An antibody Fv against an XRE-family helix-turn-helix domain

A glutamate on one of the target's helices lay where the two chains of the antibody met, within reach of an arginine from the heavy chain and a serine and a tryptophan from the light. The target was the XRE-family HTH domain of a DNA-binding transcriptional regulator from Eubacteriales.

Target sequence: MNNFYDNVGARIRDLRETNRYTREQLSELAEISPKFLYEIETGKKGFSADTLYRIAKSLAVSSEYILSGNNQYIYDGKVINTLNLFNNSQVVKIEELLKLIYEIII

Starting Fv: VH: EVQLVESGGGLVQPGGSLRLSCAASGFTFSDHNMHWVRQAPGKGLEWVGWIYPSSGDTNYADSVKGRFTISADTSKNTAYLQMNSLRAEDTAVYYCARRPAFSPYSLLPRVYLDYWGQGTLVTVSS VL: DIQMTQSPSSLSASVGDRVTITCRASQDVRVYLAWYQQKPGKAPKLLIYSASSLQSGVPSRFSGSGSGTDFTLTISSLQPEDFATYYCQQGFSSPWTFGQGTKVEIK

Folding the sequences together gives this model.
């Protein structure tokens, strides 16, 4: 039993519904048919990297999240480039600071 | 230079069949959704359907679903519209048109038709 | 299906006039609206995409505005070559739908 396509399809459906898109809307944005999107969401068909890329961009999430379910958010490249200026010991401290900031802001 | 040239229009009786061609040049044909849009005489524009030639994925308007089939031959850079079970209300000028290719650099989805052919007239009459 | 309604259906104007055409969607289409120009016997030509972006090669006297359900095409100073029929089109949801058209005629 192959749970991979079932899980990927369910994540796409959940993301689509969270964004309040119908299948007719997401399929237009991703340049695929509503029928193909339905087959993807129900795990009935696999899809190419091209299709994955279109869906991920249309839903504003990483392809990694769609494939694996990892809860990472897409960040601006400027933020990532700034983080890359720090060495490993500094990154540990930055992580602790970001966690503290998150607890304060929420 | 992007060019789209439709051909194959003509007079056909109700219940008949006709195949239209859209010959494309000046761009990477397989990267673009190719659309068919029709215009009844003196009327507005009606979307008919599209094909993505790289995958063969298609979508159709409800008014033509089951009667019309869109296909493509990437070796000839040509899209086709096979029209079966034709009705008087199918009488129109049929245009093929190109959707801009999906772009990783576009901030917004490109949901419009940037190049159109000249059209070919289909008349369904007894 | 999302219905697109244009106003007016036709208008008469003189060269140099400011012309405004409106398009109303029956549902929110965000900014996914295009405007086309069609002259008699010719194919439509794209003027405006994404509600307000000017297509390459289109004169700057054409402009588009709006979002959601209400959109406007403006010709700031009408020229002889602008007498044509104009169509709006939504691309937010399948099926794509067009307005019924607005014919711009010489007064």
């Amino acid at each position: 039993m192959n749970n991979f396509y079932d899980n990927v399809g369910a994540r796409i459906r959940d993301l689509r519904e969270t964004n309040r898109y119908t299948r007719e809307q997401l399929s237009e944005l991703a340049e695929i048919s509503p029928k193909f999107l339905y087959e993807i969401e129900t795990g009935k068909k696999g899809f190419s990297a091209d299709t994955l890329y279109r869906i991920a961009k249309s839903l504003a999430v990483s392809s990694e999240y769609i494939l694996s379910g990892n809860n990472q958010y897409i960040y601006d490249g400027k933020v990532i480039n700034t983080l890359n200026l720090f060495n490993n010991s500094q990154v540990v401290k930055i992580e602790e600071l970001l966690k503290l900031i998150y607890e304060i802001i929420i | 230079e992007v060019q789209l040239v439709e051909s194959g229009g003509g007079l056909v009786q109700p219940g008949g069949s006709l195949r239209l061609s859209c010959a494309a040049s000046g761009f990477t044909f397989s990267d673009h959704n190719m659309h068919w849009v029709r215009q009844a005489p003196g009327k507005g524009l009606e979307w008919v359907g599209w094909i993505y030639p790289s995958s063969g994925d298609t979508n159709y308007a409800d008014s033509v679903k089951g009667r019309f089939t869109i296909s493509a031959d990437t070796s000839k850079n040509t899209a086709y519209l096979q029209m079966n079970s034709l009705r008087a209300e199918d009488t129109a000028v049929y245009y093929c048109a190109r959707r801009p290719a999906f772009s990783p650099y576009s901030l917004l989805p490109r949901v419009y038709l940037d190049y159109w052919g000249q059209g070919t007239l289909v008349t369904v009459s007894s | 299906d999302i219905q697109m309604t244009q106003s007016p259906s036709s208008l008469s104007a003189s060269v140099g006039d400011r012309v405004t055409i409106t398009c109303r969607a029956s549902q929110d289409v965000r900014v996914y609206l295009a405007w086309y120009q069609q002259k008699p016997g010719k194919a439509p030509k794209l003027l405006i995409y994404s509600a307000s972006s000017l297509q390459s090669g289109v004169p700057s006297r054409f402009s588009g505005s709006g979002s959601g359900t209400d959109f406007t095409l403006t010709i700031s100073s009408l020229q002889p070559e602008d007498f044509a029929t104009y169509y709006c089109q939504q691309g937010f949801s399948s099926p794509w739908t067009f307005g019924q058209g607005t014919k711009v005629e010489i007064k």

Every structure and binding effect described here was computed, and none was measured. Residues are numbered sequentially along each chain, without an antibody numbering scheme. Binder residues are marked heavy or light, and all others belong to the target.

That glutamate, Glu28, shared heavy Arg99 with Glu31. Nearby, CDR-H3 lay against Tyr53, Arg54 and Lys57, while CDR-H2 reached Ile32, Ser33, Phe36, Asp50 and Arg54. The light chain also covered Glu24, Gln25 and Leu29. Each mutant was made from, and compared with, the best design so far, called the parent.

(1) Light S94Q replaced a CDR-L3 serine that rested against Glu24 and Glu28 and shared a main-chain hydrogen bond with Glu24. Computed binding stayed about level, and the mutation was set aside. The glutamine kept that bond, added others to Ser27 and the Ile32 backbone, and reached Pro34. Heavy Arg99, however, lost its bond to the Glu28 backbone, so gains and losses may have cancelled.

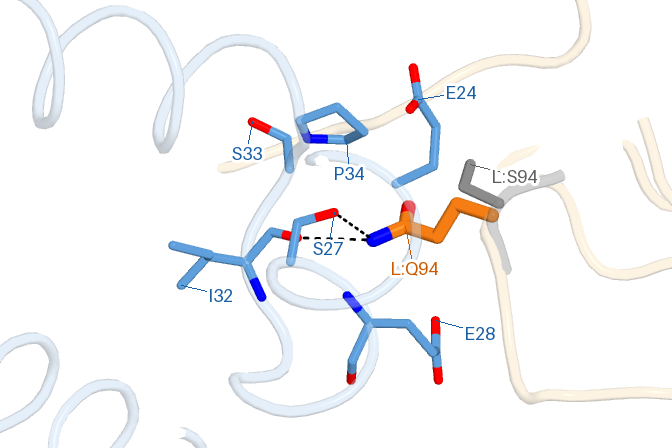
Light S94Q near Glu24, Ser27, Glu28 and Pro34, with the old side chain overlaid in gray, the new one in orange and target residues in blue. Each close-up shows one of several predicted models, with close polar atoms joined by dashes; the text follows the consensus of the predictions, so the two can differ.

(2) Heavy T58V exchanged a hydroxyl for a methyl group at a CDR-H2 position that only grazed Ser33. There was little change in computed binding, and the parent was kept. Valine grazed Ser33 in the same way, suggesting that the hydroxyl had contributed little.

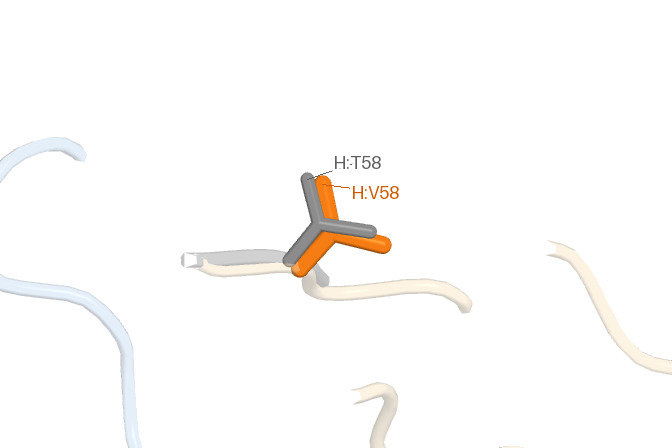
Heavy T58V, with no target residue near enough to be drawn.

(3) Heavy Y105V removed a CDR-H3 aromatic ring that had no lasting contact with the target. Computed binding held steady, so the tyrosine remained. Valine made only a glancing contact with Glu95, as befitted a position outside the main interface.

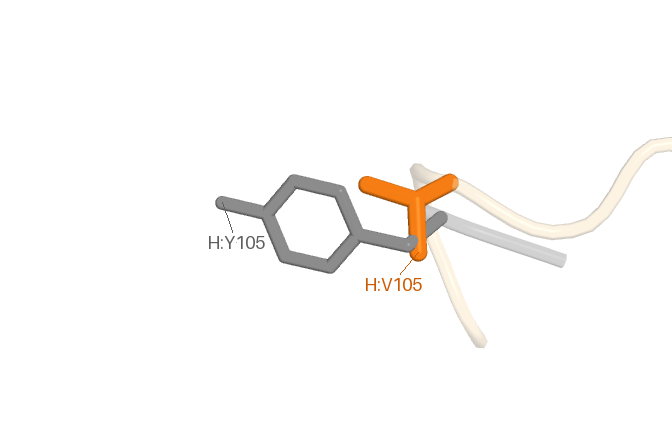
Heavy Y105V, with the parent overlaid and no target residue in drawing range.

(4) Heavy F102W and S106M were combined with light S93T. Heavy Phe102 had nestled among Glu31, Tyr53, Arg54 and Lys57, whereas heavy Ser106 merely brushed Lys57 and light Ser93 skimmed the surface around Gln25. Computed binding went down, and the mutant was dropped. It could not be placed reliably on the target. The larger indole may have crowded the space that held the phenyl ring, but its effect could not be separated from the other two.

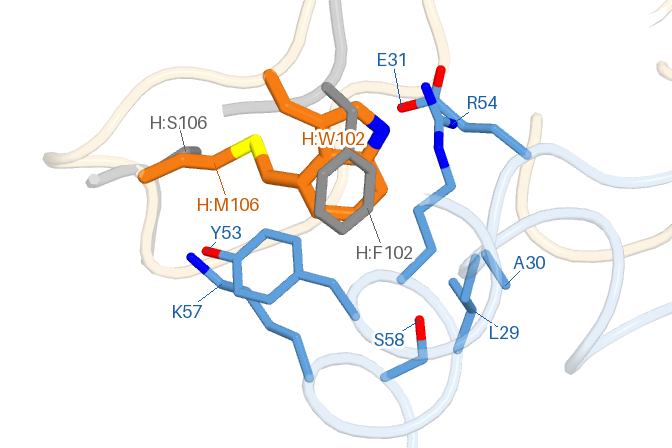
Heavy F102W and S106M, laid onto the parent's pose near Glu31, Tyr53, Arg54 and Lys57.

(5) Heavy V111W enlarged a CDR-H3 residue that had been in faint contact with Glu28. Computed binding went down steeply, and valine was retained. No dependable bound arrangement emerged. A plausible reading was that an indole did not fit so near Glu28, where side chains from both antibody chains already converged.

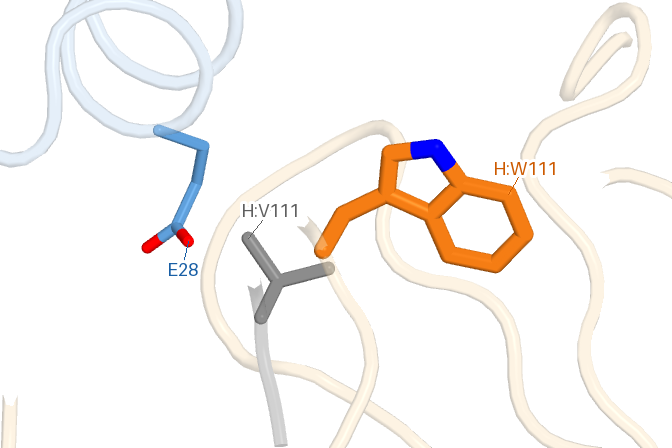
Heavy V111W beside Glu28.

(6) Heavy P104L replaced a CDR-H3 proline that leaned on Tyr53 and hydrogen-bonded through its backbone to Lys57. The mutant roughly matched the parent in computed binding and was not adopted. Leucine reproduced both contacts, so the proline ring was apparently not needed to shape this part of the loop.

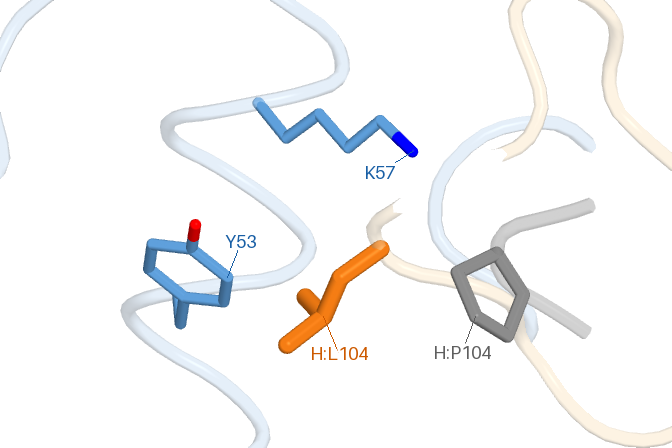
Heavy P104L with Tyr53 and Lys57.

(7) Heavy R99Y and V111T came together with light S94N. Heavy Arg99, in CDR-H3, had formed salt bridges with Glu28 and Glu31, heavy Val111 had grazed Glu28, and light Ser94 had touched Glu24 and Glu28. Computed binding went far down, and all three mutations were discarded. The complex was too uncertain for contacts to be read. Removing a positive charge from between two carboxylates was a likely cause, although this mutant did not isolate it.

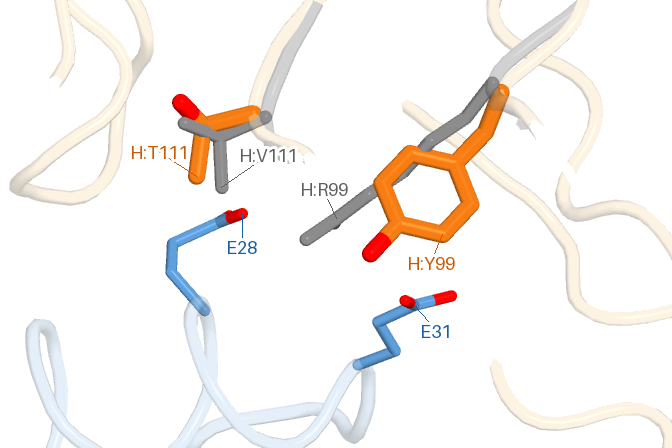
Heavy R99Y and V111T, laid onto the parent's pose beside Glu28 and Glu31.

(8) Heavy Y52R altered a CDR-H2 tyrosine that hydrogen-bonded to Asp50 and Arg54 and lay against the latter. Computed binding went up, and this mutant became the parent. The arginine formed a salt bridge with Asp50 and still lay along Arg54, so the new ion pair apparently outweighed the repulsion between like charges. Other shifts may have helped: heavy Trp50 bonded to Glu28, and light Arg30 engaged Tyr21 and the Asn19 backbone, although heavy Asp57 lost touch with Phe36.

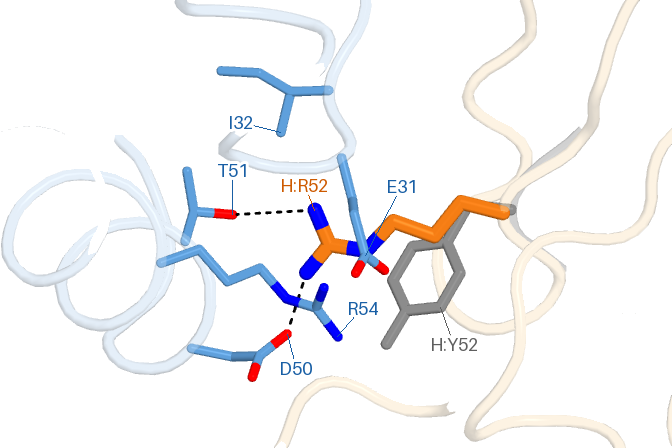
Heavy Y52R among Glu31, Asp50, Thr51 and Arg54.

(9) Heavy N33S, R99Y and S103A were introduced together. Heavy Asn33, in CDR-H1, had scarcely reached Glu31, and heavy Ser103 had skimmed Tyr53 and Lys57, while heavy Arg99 paired with Glu28 and Glu31. Computed binding went down sharply, leaving the parent in place. The mutant had no trustworthy placement on the target. It shared R99Y with mutant 7, which strengthened the suspicion against that mutation without proving it.

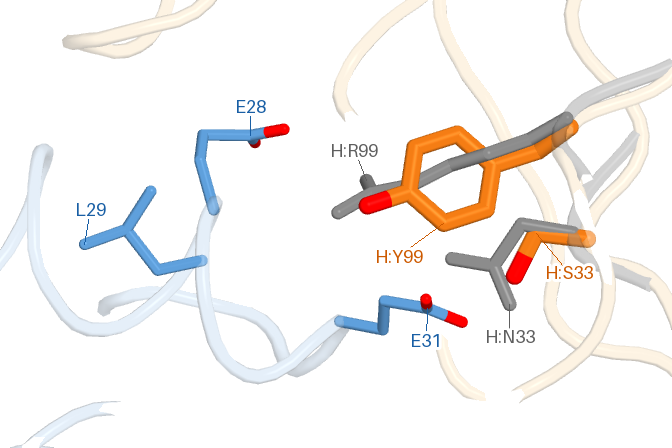
Heavy R99Y and N33S, laid onto the parent's pose near Glu28, Leu29 and Glu31.

(10) Heavy S106Y put a phenol ring on a CDR-H3 residue whose backbone, in this parent, hydrogen-bonded to Lys57. Computed binding hardly moved, and the serine stayed. Tyrosine preserved the bond, as might be expected of a main-chain contact. Heavy Arg99 lost its salt bridge to Glu28 at no evident net cost.

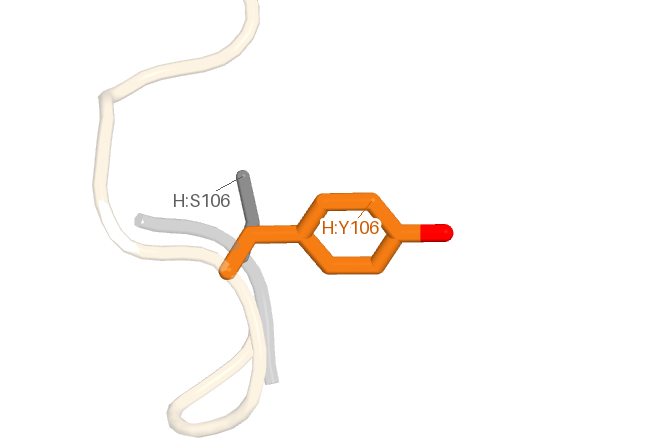
Heavy S106Y, with no target residue close enough to show.

(11) Light W96K replaced the CDR-L3 tryptophan that lay against Glu28 and donated a hydrogen bond to it. With lysine there, computed binding went up, and the mutation was carried forward. The lysine still touched Glu28 and now formed a salt bridge with it. Heavy Arg99 gave up its own bridge to Glu28 and gained a bond to the Leu29 backbone, while heavy Trp50 lost its bond to Glu28. The benefit probably came from giving each of the two glutamates a separate positive partner.

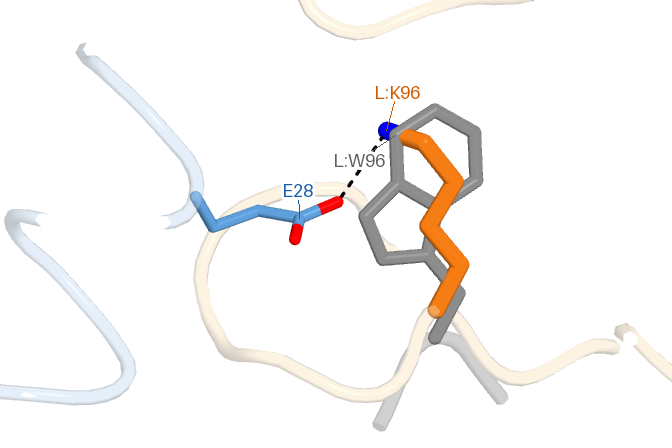
Light W96K beside Glu28.

(12) Heavy F102M, S106Y and V111P changed three CDR-H3 positions. The phenylalanine had contacted Ala30, Glu31, Tyr53, Arg54 and Lys57, the serine backbone had bonded to Lys57, and the valine had come to rest on Leu29. Computed binding went up, making the triple mutant the parent. Methionine kept Tyr53, Arg54 and Lys57, tyrosine kept the backbone bond, and proline only brushed Glu28 and Leu29. These sparser contacts did not explain the gain. Flexible methionine may have fitted better, or proline may have stiffened the loop, but neither was tested alone. Heavy S106Y had been neutral on an earlier parent.

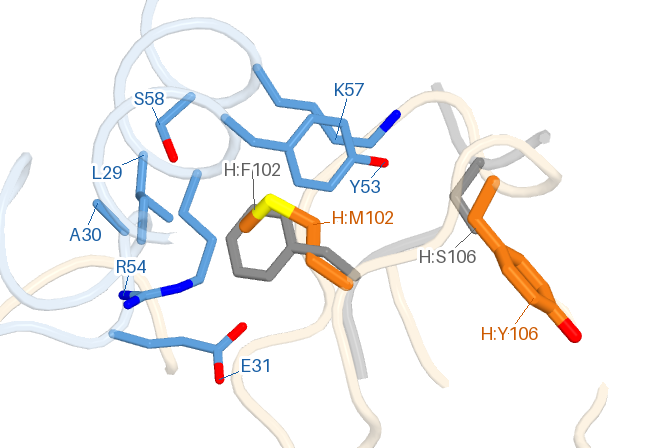
Heavy F102M and S106Y, with Glu31, Tyr53, Arg54 and Lys57 among the target residues drawn.

(13) Heavy L107F swapped an aliphatic side chain for an aromatic one at a CDR-H3 position that just reached Lys57. Computed binding was essentially unchanged, and leucine was kept. The ring made the same marginal contact and seemed to find no further surface to cover.

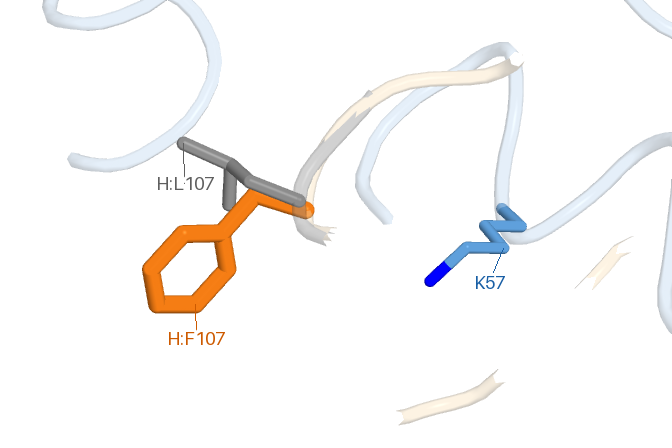
Heavy L107F near Lys57, with the parent laid onto the mutant's pose.

(14) Heavy D57E was joined by light Y32W and S93L. Heavy Asp57, in CDR-H2, had hydrogen-bonded to the side chain and backbone of Ser33 and touched Phe36. Light Tyr32, in CDR-L1, had covered Leu29, and light Ser93 had skimmed Glu24, Gln25 and Glu28. The three left computed binding about where it was, and none was retained. Glutamate and tryptophan took over much the same roles, and leucine settled against Glu24. Heavy Asn33 gained bonds to Glu31 and Arg54, perhaps offset by two losses: the bond from light Ser94 to Glu24, and a salt bridge that heavy Arg52 had by then formed with Glu31.

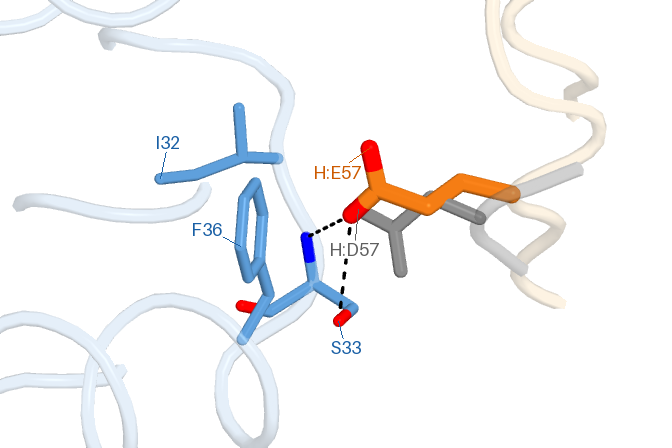
Heavy D57E in the triple mutant, with Ile32, Ser33 and Phe36.

(15) Heavy N33T placed a branched, hydroxyl-bearing side chain where the CDR-H1 asparagine had lightly touched Glu31. Computed binding went down, so the parent stood. Threonine made a hydrogen bond to Glu31, but heavy Arg52 lost its salt bridge to that residue and bonded instead to its backbone and to Thr51. Trading an ion pair for hydrogen bonds may have been unfavorable, although mutant 14 had lost the same bridge without penalty, so this was at most a partial explanation.

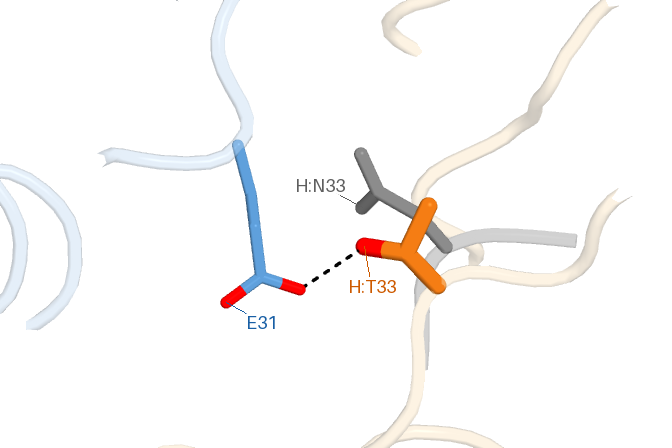
Heavy N33T beside Glu31.

(16) Heavy D57E, now alone, added one methylene to the acid that held Ser33 and touched Phe36. No clear difference appeared in computed binding, and aspartate remained. Glutamate kept both Ser33 bonds and also reached Ile32. Heavy Arg52 again lost its bridge to Glu31, possibly balanced by its new bond to Thr51 and by one from heavy Asn33 to Arg54.

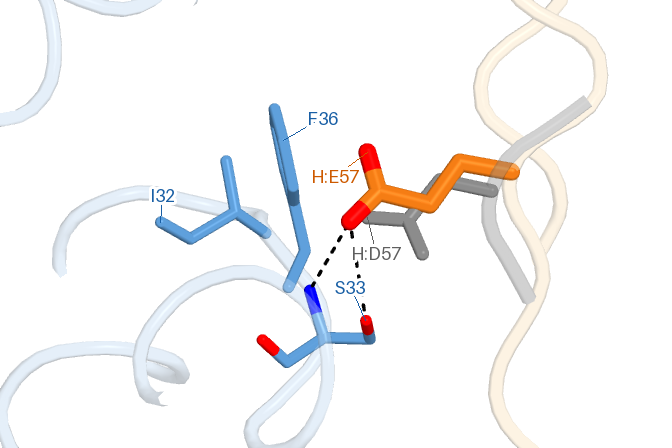
Heavy D57E alone, with Ile32, Ser33 and Phe36.

(17) Heavy R99S cut back the arginine that paired with Glu31 and hydrogen-bonded to the backbones of Glu28 and Leu29. Computed binding went down by a wide margin, and the arginine was kept. Serine made no stable contact with the target. CDR-H2 also shifted its contacts: heavy Trp50 left Ser33, and heavy Asp57 lost both bonds to Ser33 while pairing with Arg54. This single mutation suggested that the arginine both anchored CDR-H3 and kept the neighboring loop in register on the target.

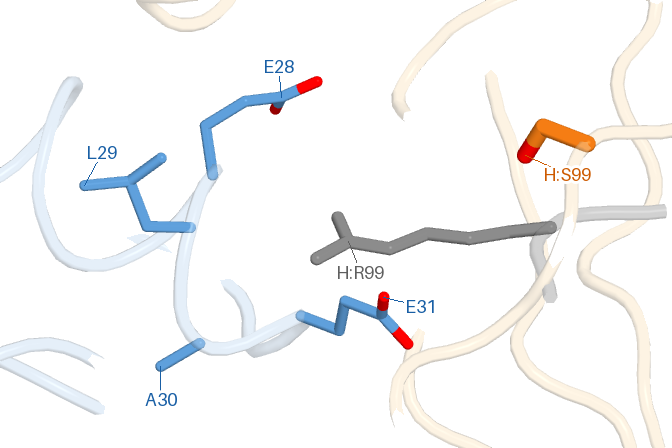
Heavy R99S with Glu28, Leu29, Ala30 and Glu31.

The best design overall was mutant 12, which carried heavy Y52R, F102M, S106Y and V111P together with light W96K. Its computed binding was far above that of the starting Fv, and its interface was predicted with confidence.

Final Fv: VH: EVQLVESGGGLVQPGGSLRLSCAASGFTFSDHNMHWVRQAPGKGLEWVGWIRPSSGDTNYADSVKGRFTISADTSKNTAYLQMNSLRAEDTAVYYCARRPAMSPYYLLPRPYLDYWGQGTLVTVSS VL: DIQMTQSPSSLSASVGDRVTITCRASQDVRVYLAWYQQKPGKAPKLLIYSASSLQSGVPSRFSGSGSGTDFTLTISSLQPEDFATYYCQQGFSSPKTFGQGTKVEIK

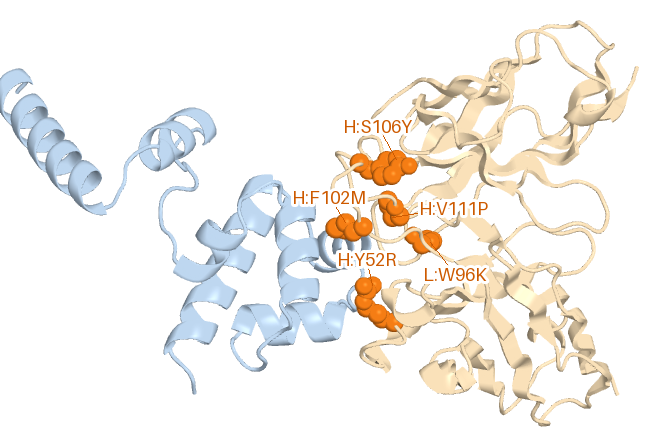
The whole final complex, with the target in pale blue, the binder in pale orange and the side chains that differ from the start as orange spheres.

Above all, the predictions favored long, positively charged side chains facing the target's acids: light Lys96 at Glu28, heavy Arg99 at Glu31 and the adjacent backbone, and heavy Arg52 at Asp50 and Glu31. Arginine at heavy 52 and lysine at light 96 each improved computed binding over an aromatic residue that had only hydrogen-bonded to the acid.

Around these charges, the favored design held Ser33 with a carboxylate at heavy 57, where aspartate and glutamate served about equally. Nonpolar contact came from heavy Trp50 over Glu31 to Ser33, from heavy Met102 against Tyr53, Arg54 and Lys57, and from heavy Pro109, light Tyr32 and light Phe92 around Leu29. Heavy Met102 and Pro111 were supported only as part of a combination. Hydrogen bonds from the binder's backbone to Lys57 and Glu24 survived single changes of side chain, and mutations at the fringe, at heavy 58, 105 and 107, made little difference.

The predictions weighed most heavily against removing heavy Arg99 or putting tryptophan at heavy 111. They also disfavored threonine at heavy 33 and, less certainly, tryptophan at heavy 102. An added hydrogen bond did not by itself signal better computed binding, and had to be judged alongside the contacts lost around it.